# Antibody changes against a Bifidobacterium HTH protein

Our target was an HTH cro/C1-type domain-containing protein from Bifidobacterium.

Target sequence, possibly one domain of the protein: MTNKQSMADRWIGATVSRLLKEDGYKYSDMARRMRMPYSTFSAKRHGRSPFSFPEIYAICLITGRDPAEFVPPKSHLRLLPKHPGK

Starting antibody Fv, numbered sequentially along each chain: VH: QVQLVQSGAEVKKPGASVKVSCKASGYTFTYSMIHWVRQAPGQGLEWMGYIIPIGNIIEYNQKFKDRVTMTRDTSTSTVYMELSSLRSEDTAVYYCARIERFEDGFAYWGQGTLVTVSS VL: DVVMTQSPLSLPVTLGQPASISCRSSQSLLSPRGENHIHWFQQRPGQSPRRLIYKASNRDSGVPDRFSGSGSGTDFTLKISRVEAEDVGVYYCSQDLLGPLTFGGGTKVEIK

The two are predicted to dock like this:
């Protein structure tokens, strides 16, 4: 676990995962289209590292999704606790 | 003002290759999706593929994948389409187009490049 | 590949009269978000194509209101309420929901 993990990154990763599934894209196929190693793409989908805005925009260009769908709610612009919920 | 300006017409022999350029201006080149579409004389439009300059993301129509190569040069805001092993049926006007899938996206077309393949 | 079938292939019309162009897709173009991913292009003689209608019914900027699009799923229509001389050309439907992007065969509109 990294020393920092953002609620925004988790939300964005989950949103990418959900919208790709809804649109019928396999995660491995999107990683290949993005020229991104699958493990890197998986880490980003799970919020362990952030998607960059250029990466989100490329996903939007491929899928036709509006970039606004990937803007997290203000409540998700905080960092996660270092030791989550035990 | 958005413009897509293509290279000039070309005459080629069967078996040769052609490389058509498309220079973009008036918008952010790297954050665009540029399609290549061709039109044989008296015929309809045929999609060849697209390139997204950021990340060099490319999808080819399977019909052309073994003969087409799309590249970009971000320093000159230019994309290229190269078609190899030319045949007479490749005679067409080749268009580049910025056709985005967003609700408020853009649809701008280059002027077209006539490629004539004749012996 | 999604096959886009246009009819008619040739459409002679009288100035001032309505025109209607049909496009049928081999697969539904209705996205999970309820949008129909069909677009209409006009190609005037000697010119590059120009988008008229996007997502079935939305006019692009600068497109006259005599152009309208309708339909859902697999059946779509482009209508011109009153044909003008500048409307001569070939009209194409296209889809971009399912790869690869495909176009209809075109409908040539001409004044008789």
């Amino acid at each position: 676990m990294t020393n920092k993990q953002s609620m925004a990154d988790r939300w964005i990763g989950a949103t990418v995962s959900r919208l790709l599934k809804e649109d019928g894209y396999k995660y491995s196929d999107m990683a290949r289209r993005m020229r991104m190693p699958y493990s890197t793409f998986s880490a980003k989908r799970h919020g362990r590292s952030p998607f960059s805005f250029p990466e989100i925009y490329a996903i939007c260009l491929i899928t036709g999704r509006d970039p606004a769908e990937f803007v997290p709610p203000k409540s998700h612009l905080r960092l996660l606790p270092k030791h989550p919920g035990k | 003002q958005v413009q897509l300006v293509q290279s000039g017409a070309e005459v080629k022999k069967p078996g040769a290759s052609v490389k058509v350029s498309c220079k973009a201006s008036g918008y952010t080149f790297t954050y665009s999706m540029i399609h290549w579409v061709r039109q044989a004389p008296g015929q309809g439009l045929e999609w060849m593929g697209y390139i997204i300059p950021i990340g060099n993301i490319i999808e080819y129509n399977q019909k052309f994948k073994d003969r087409v190569t799309m590249t970009r040069d971000t320093s000159t805001s230019t994309v290229y389409m190269e078609l190899s092993s030319l045949r007479s049926e490749d005679t067409a006007v080749y268009y580049c187009a910025r056709i985005e899938r967003f609700e408020d996206g853009f649809a701008y077309w280059g002027q077209g490049t006539l490629v004539t393949v004749s012996s | 590949d999604v096959v886009m079938t246009q009819s008619p292939l040739s459409l002679p019309v009288t100035l001032g009269q309505p025109a209607s162009i049909s496009c049928r897709s081999s697969q539904s173009l209705l996205s999970p978000r309820g949008e129909n991913h069909i677009h209409w292009f006009q190609q005037r003689p000697g010119q590059s194509p120009r988008r008229l209608i996007y997502k079935a019914s939305n006019r692009d900027s600068g497109v006259p209101d005599r152009f309208s699009g309708s339909g859902s799923g697999t059946d779509f229509t482009l209508k011109i309420s009153r044909v003008e001389a500048e409307d001569v050309g070939v009209y194409y439907c296209s889809q971009d929901l399912l790869g690869p992007l495909t176009f209809g065969g075109g409908t040539k509109v001409e004044i008789k």

Every structure and binding effect here was predicted by computation, and none was measured.

## Step 1: heavy-chain Y31R and light-chain R33Y

We begin with heavy-chain Y31R and light-chain R33Y, which together sent computed binding far down from the starting design, our first template. Heavy-chain Y31, in CDR-H1, had rested against target F53 and Y57. Light-chain R33, in CDR-L1, had lain against target R65 despite their shared positive charge.

The variant could not be placed reliably on the target. A charged arginine may have suited the aromatic patch poorly, but this pair alone could not apportion blame.

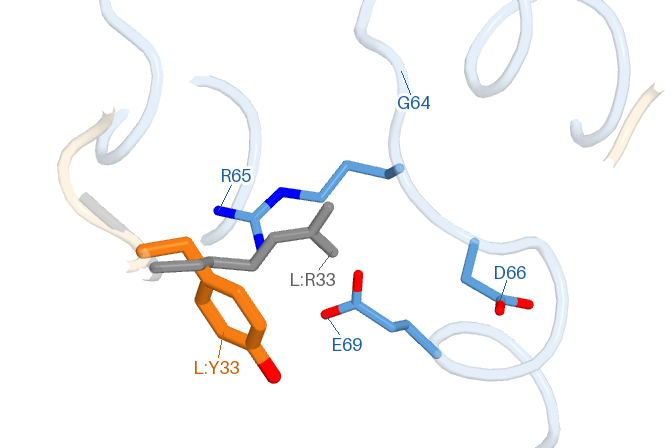
Light-chain R33Y, laid onto the earlier design's pose near target G64, R65, D66 and E69, with the old side chain gray, the new one orange and target residues blue. Dashes in these pictures mark polar contacts in a single prediction; a bond that most other predictions lack is treated as absent in the text.

## Step 2: heavy-chain Y50P

With heavy-chain Y50P, computed binding went down steeply. This CDR-H2 tyrosine had only grazed target R33 and I62, and the proline variant had no dependable bound structure. So little contact hardly explained the loss. Perhaps the tyrosine supported the neighboring loops, or proline distorted the backbone. The template stayed as it was.

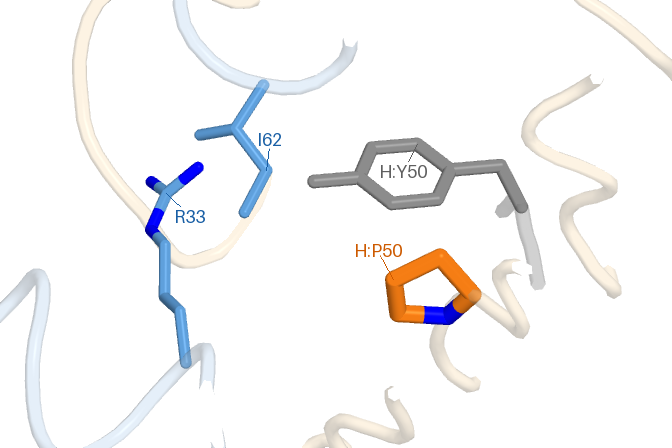
Heavy-chain Y50P, with target R33 and I62.

## Step 3: light-chain R33Y

Next came light-chain R33Y by itself, and computed binding went down. You might have expected that removing a positive charge beside target R65 would help. But the arginine had also packed against that residue, and with tyrosine the binding arrangement became uncertain. A broad, stiff ring may have fitted less easily than a flexible chain.

The loss was smaller than in step 1, suggesting that heavy-chain Y31R had done additional harm there.

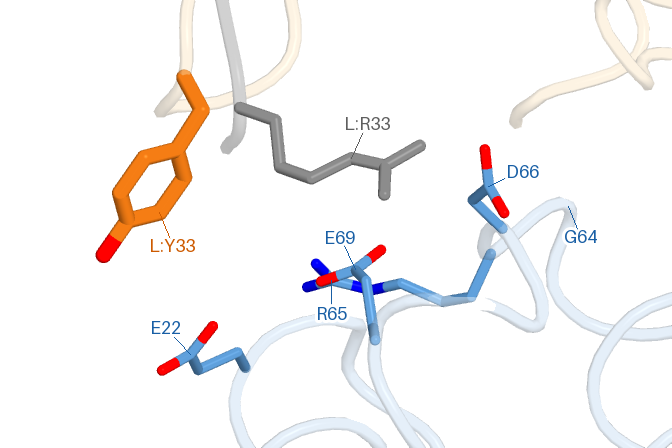
Light-chain R33Y, laid onto the earlier design's pose, with target E22, G64, R65, D66 and E69.

## Step 4: heavy-chain Y50K

Computed binding went down with heavy-chain Y50K, though less than with proline. The tyrosine's faint contact with target R33 and I62 gave way to a complex that could not be modelled with confidence. Lysine may have been unwelcome beside a target arginine, but the loss common to both replacements suggested a role for the tyrosine itself.

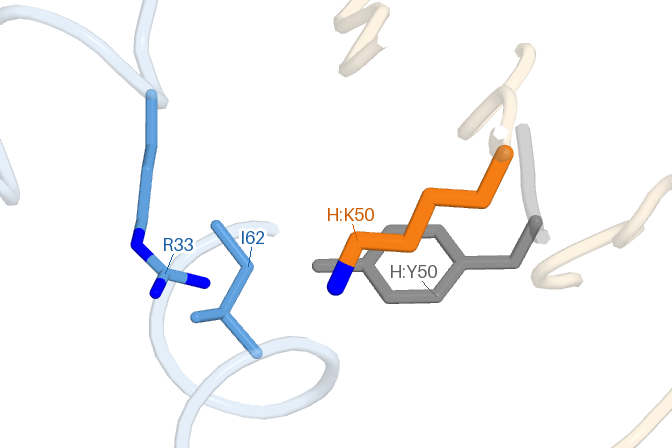
Heavy-chain Y50K beside target R33 and I62.

## Step 5: heavy-chain R101L and light-chain R33W

Pairing heavy-chain R101L with light-chain R33W took computed binding down. In CDR-H3, R101 had hydrogen-bonded to the backbone of target I62, which a leucine side chain cannot do. Tryptophan, meanwhile, put another large ring where the light chain had met target R65. No trustworthy pose emerged, and either change could have been responsible. The starting design remained the template.

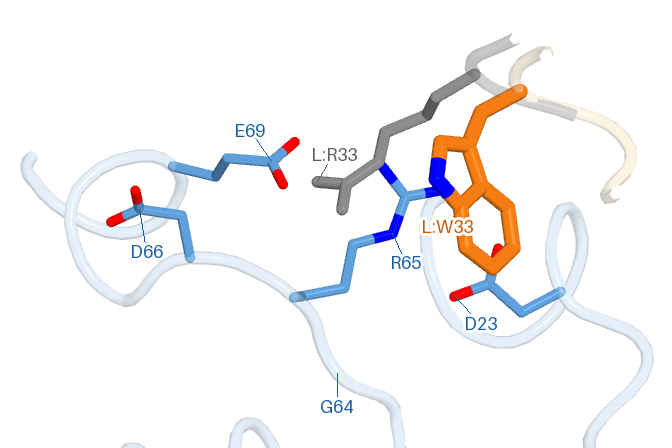
Light-chain R33W, laid onto the earlier design's pose, with target D23, G64, R65, D66 and E69.

## Step 6: heavy-chain Y31W

Heavy-chain Y31W left computed binding about level. Tryptophan kept the tyrosine's packing against target F53 and Y57 and also reached P54. This patch apparently accepted either aromatic ring, but the added contact brought no clear benefit, so the template kept its tyrosine.

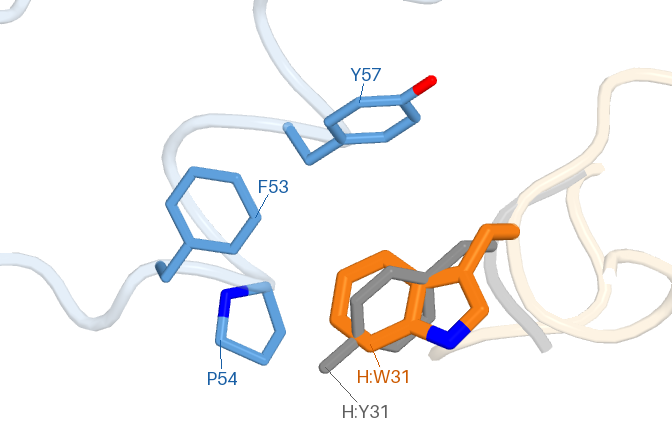
Heavy-chain Y31W against target F53, P54 and Y57.

## Step 7: heavy-chain I57D

When heavy-chain I57D was tried, computed binding went down. The isoleucine, in CDR-H2, had packed against target M34, and the aspartate variant gave no reliable placement. A plausible reason was the cost of stripping water from a negative charge beside that greasy methionine. The change was dropped.

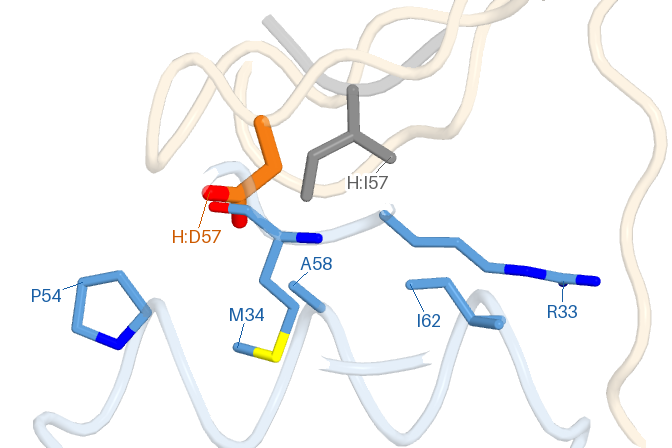
Heavy-chain I57D, with target R33, M34, P54, A58 and I62.

## Step 8: heavy-chain I52V and light-chain P100L

Heavy-chain I52V arrived with light-chain P100L, and computed binding went up. In CDR-H2, isoleucine had packed against target L61 and I62, whereas the shorter valine just brushed L61. In CDR-L3, proline had made no lasting contact, and leucine lightly touched target R33.

The more telling differences lay elsewhere. Heavy-chain M33 gained packing on target I62, heavy-chain R101 bonded to the backbone of target T63, and light-chain L98 settled against target Y25. The loops may have seated better, although neither change could be credited alone. Both entered the template.

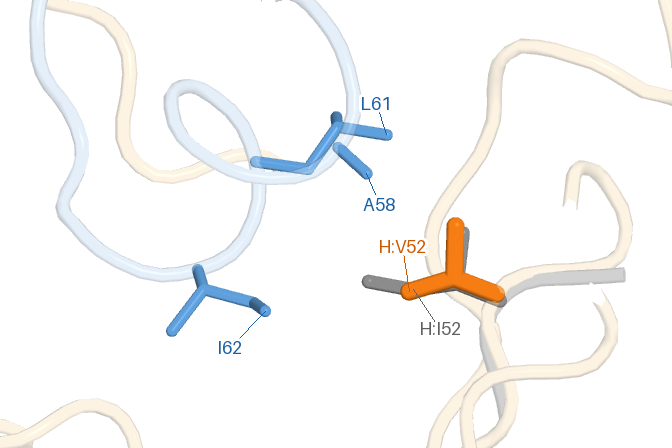
Heavy-chain I52V near target A58, L61 and I62.

## Step 9: heavy-chain I58T

Computed binding hardly moved with heavy-chain I58T. The CDR-H2 isoleucine had made no consistent contact, while threonine hydrogen-bonded to target R35 through both backbone and side chain. Why no gain? Such bonds may simply have replaced bonds to water. The change was not carried forward.

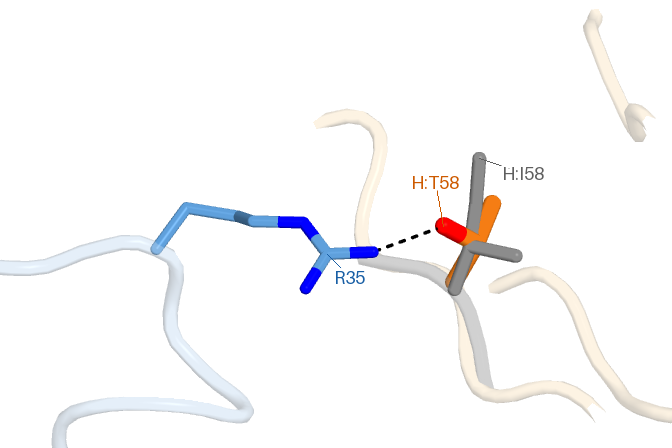
Heavy-chain I58T beside target R35.

## Step 10: heavy-chain Y50N and light-chain L100D

The combination of heavy-chain Y50N and light-chain L100D drove computed binding far down. Both old residues had lightly touched target R33, and the tyrosine had also touched target I62. Neither replacement held a steady contact, although heavy-chain I58 now leaned on target R35.

Notice that the aspartate formed no salt bridge with target R33. Losing the tyrosine again fitted a structural role for it, but the changes were not tested separately, and neither was kept.

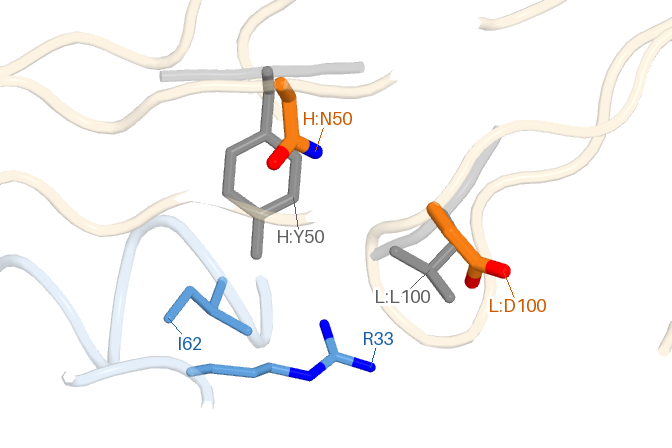
Light-chain L100D and heavy-chain Y50N, with target R33 and I62.

## Step 11: heavy-chain E59M and R101I

With heavy-chain E59M and R101I, computed binding went down sharply. In the template, CDR-H2 residue E59 had formed a salt bridge with target R32, having paired with target R33 at the start. Methionine merely packed on target R33. Heavy-chain R101 had hydrogen-bonded to target Y25 and the backbones of I62 and T63, and had packed on T63. Isoleucine instead lay against target G64.

Nearby, heavy-chain F102 lost its packing on target Y57, C60 and R65, while light-chain L98 gained target G24. The lost charge pair and the disturbed CDR-H3 were both plausible causes. The template stood.

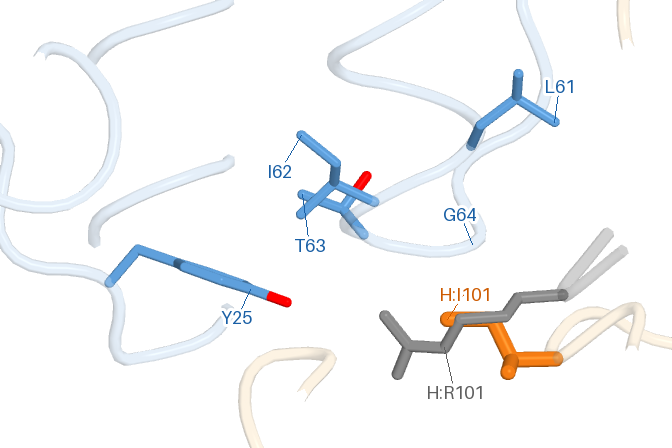
Heavy-chain R101I, with target Y25, L61, I62, T63 and G64.

## Step 12: heavy-chain F102Y and light-chain G99L

Computed binding went down when heavy-chain F102Y joined light-chain G99L. The CDR-H3 phenylalanine had nestled among target Y57, C60, L61, G64, R65 and P67, but tyrosine only skimmed Y57 and L61. In CDR-L3, glycine had been in faint contact with target Y25, R33 and I62, and leucine packed on I62.

The added hydroxyl may have fitted that largely nonpolar hollow poorly, or the leucine may have crowded the interface. Both changes were left behind.

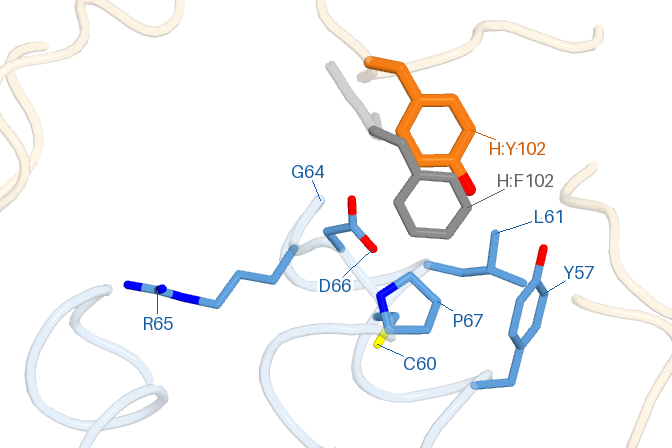
Heavy-chain F102Y among target Y57, C60, L61, G64, R65, D66 and P67.

## Step 13: heavy-chain E59D and light-chain R33P

Heavy-chain E59D with light-chain R33P held computed binding roughly steady. Aspartate preserved the salt bridge to target R32 and added one to target R33. Proline removed the like-charge pairing with target R65, along with most of the packing, and only grazed target D23 and R65.

So a shorter acid seemed acceptable, and the light-chain arginine was apparently dispensable here, though opposing effects could have cancelled. The template was unchanged.

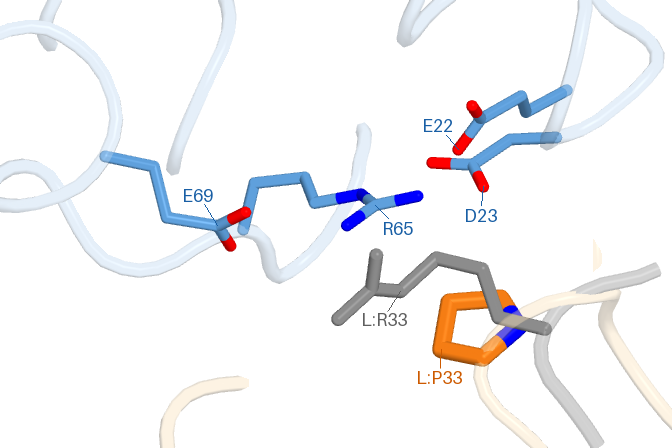
Light-chain R33P, with target E22, D23, R65 and E69.

## Step 14: heavy-chain G55L and R101I

For heavy-chain G55L together with R101I, computed binding went up. The CDR-H2 glycine had scarcely reached target R35, whereas leucine packed against target P54 and E55. Isoleucine again traded the arginine's hydrogen bonds for packing on target G64. Light-chain K55 gained a bond to the backbone of target G64, and heavy-chain E103 came near the like-charged target D66.

Compare this with step 11. The same R101I now belonged to an improved design, so the arginine's bonds were not essential, and suspicion for that earlier loss shifted toward E59M. The leucine's new packing probably helped, though it was never isolated. Both changes joined the template.

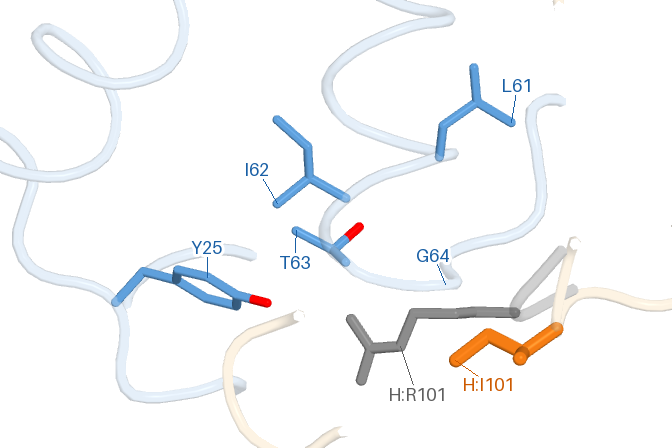
Heavy-chain R101I beside target Y25, L61, I62, T63 and G64.

## Step 15: heavy-chain I57S

Heavy-chain I57S made little difference to computed binding. Serine gave up the packing on target M34 and hydrogen-bonded to the backbone of target R33. Heavy-chain Y50 gained a bond to target R33 and packing on I62, and heavy-chain L55 reached target A58. Against that, heavy-chain N56 lost its backbone bond to target R35, and heavy-chain F102 left target Y57.

A small, neutral polar residue was thus tolerated, suggesting that charge had been the trouble in step 7. The template retained isoleucine.

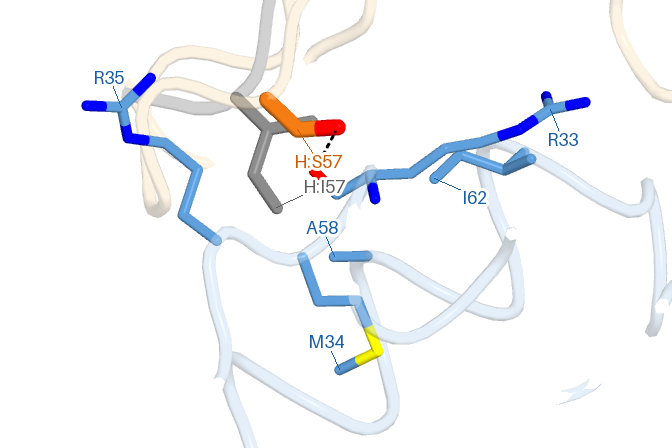
Heavy-chain I57S, with target R33, M34, R35, A58 and I62.

## Step 16: light-chain R33Y and G99I

Light-chain R33Y and G99I together brought computed binding down. Tyrosine packed on target E22 and R65 without the arginine's like charge. Isoleucine packed on target I62, but the glycine's backbone hydrogen bond to target Y25 disappeared.

Heavy-chain Y50 gained a bond to target R33. Meanwhile, heavy-chain N56 and light-chain K55 lost their bonds to target R35 and G64, respectively, and heavy-chain E103 moved away from target D66. Since R33Y had already hurt by itself, the isoleucine's share was unclear. Neither change was adopted.

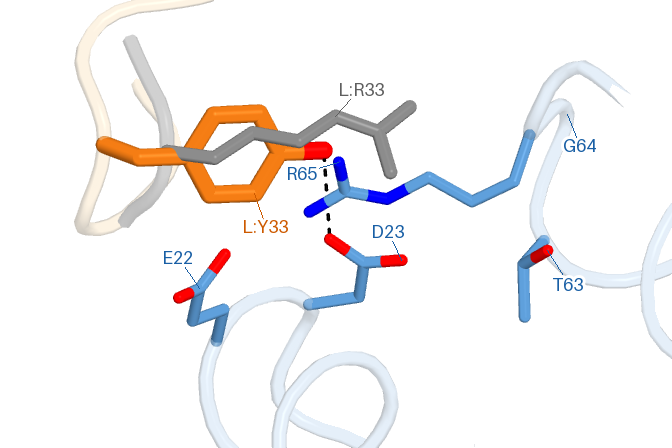
Light-chain R33Y, with target E22, D23, T63, G64 and R65.

## Step 17: light-chain G99N

With light-chain G99N alone, computed binding went up. In place of the glycine's backbone bond to target Y25, asparagine hydrogen-bonded to the backbones of target L61 and I62. These residues lay at the end of a helix, where free carbonyls can accept bonds from an amide. That probably explained the gain, and leucine and isoleucine had offered no such chemistry.

Heavy-chain Y50 also bonded to target R33. The improvement came despite heavy-chain Y31 leaving target P54, heavy-chain E100 leaving target L61, and light-chain K55 losing its bond to target G64. The change was kept.

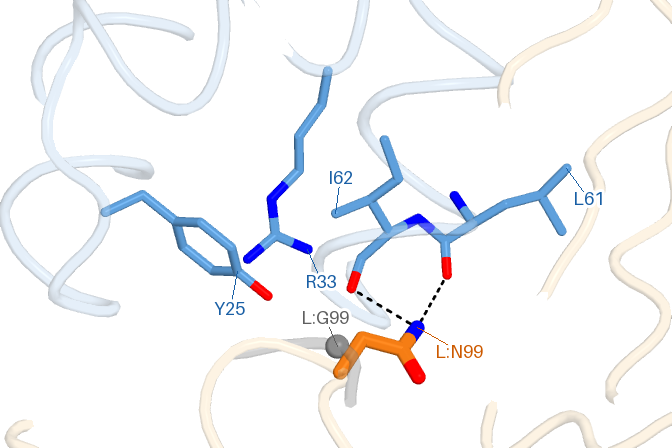
Light-chain G99N, with target Y25, R33, L61 and I62.

## Heavy-chain I52V, G55L and R101I with light-chain G99N and P100L

These changes made up the best design overall. Its computed binding had gone far up from the start, and its interface was predicted with confidence.

Final sequence: VH: QVQLVQSGAEVKKPGASVKVSCKASGYTFTYSMIHWVRQAPGQGLEWMGYIVPILNIIEYNQKFKDRVTMTRDTSTSTVYMELSSLRSEDTAVYYCARIEIFEDGFAYWGQGTLVTVSS VL: DVVMTQSPLSLPVTLGQPASISCRSSQSLLSPRGENHIHWFQQRPGQSPRRLIYKASNRDSGVPDRFSGSGSGTDFTLKISRVEAEDVGVYYCSQDLLNLLTFGGGTKVEIK

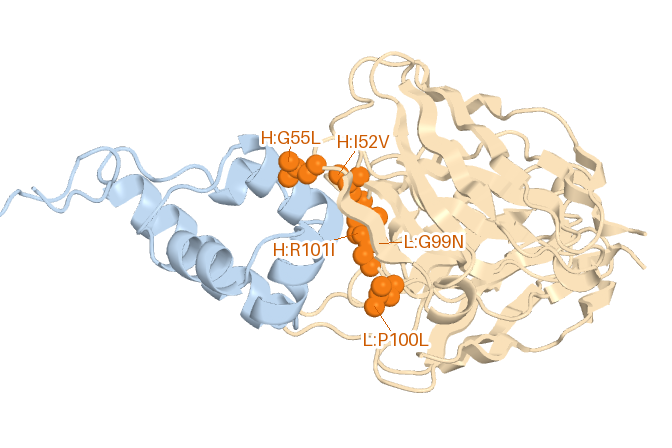
The whole final complex, with the target pale blue, the binder pale orange and side chains that differ from the start as orange spheres.

So what did this target want? The predictions favored nonpolar cover along its helix from F53 to I62: an aromatic at heavy-chain 31 against target F53 and Y57, heavy-chain M33 against target L61 and I62, and heavy-chain L55 against target P54 and E55. Heavy-chain F102 was best left alone, although its final packing was on target G64. Light-chain P32 and L98 covered target E22 and Y25.

Among polar contacts, they favored an amide at light-chain 99 for the backbone of target L61 and I62, an acid at heavy-chain 59 for target R32, and heavy-chain Y50 for target R33. Heavy-chain 57, beside target M34, accepted isoleucine or serine.

They disfavored replacing heavy-chain Y50, placing an acid at heavy-chain 57, and putting a large ring at light-chain 33. Less certainly, because these came in pairs, they argued against arginine at heavy-chain 31, removing the acid at heavy-chain 59, tyrosine at heavy-chain 102, and bulky nonpolar residues at light-chain 99.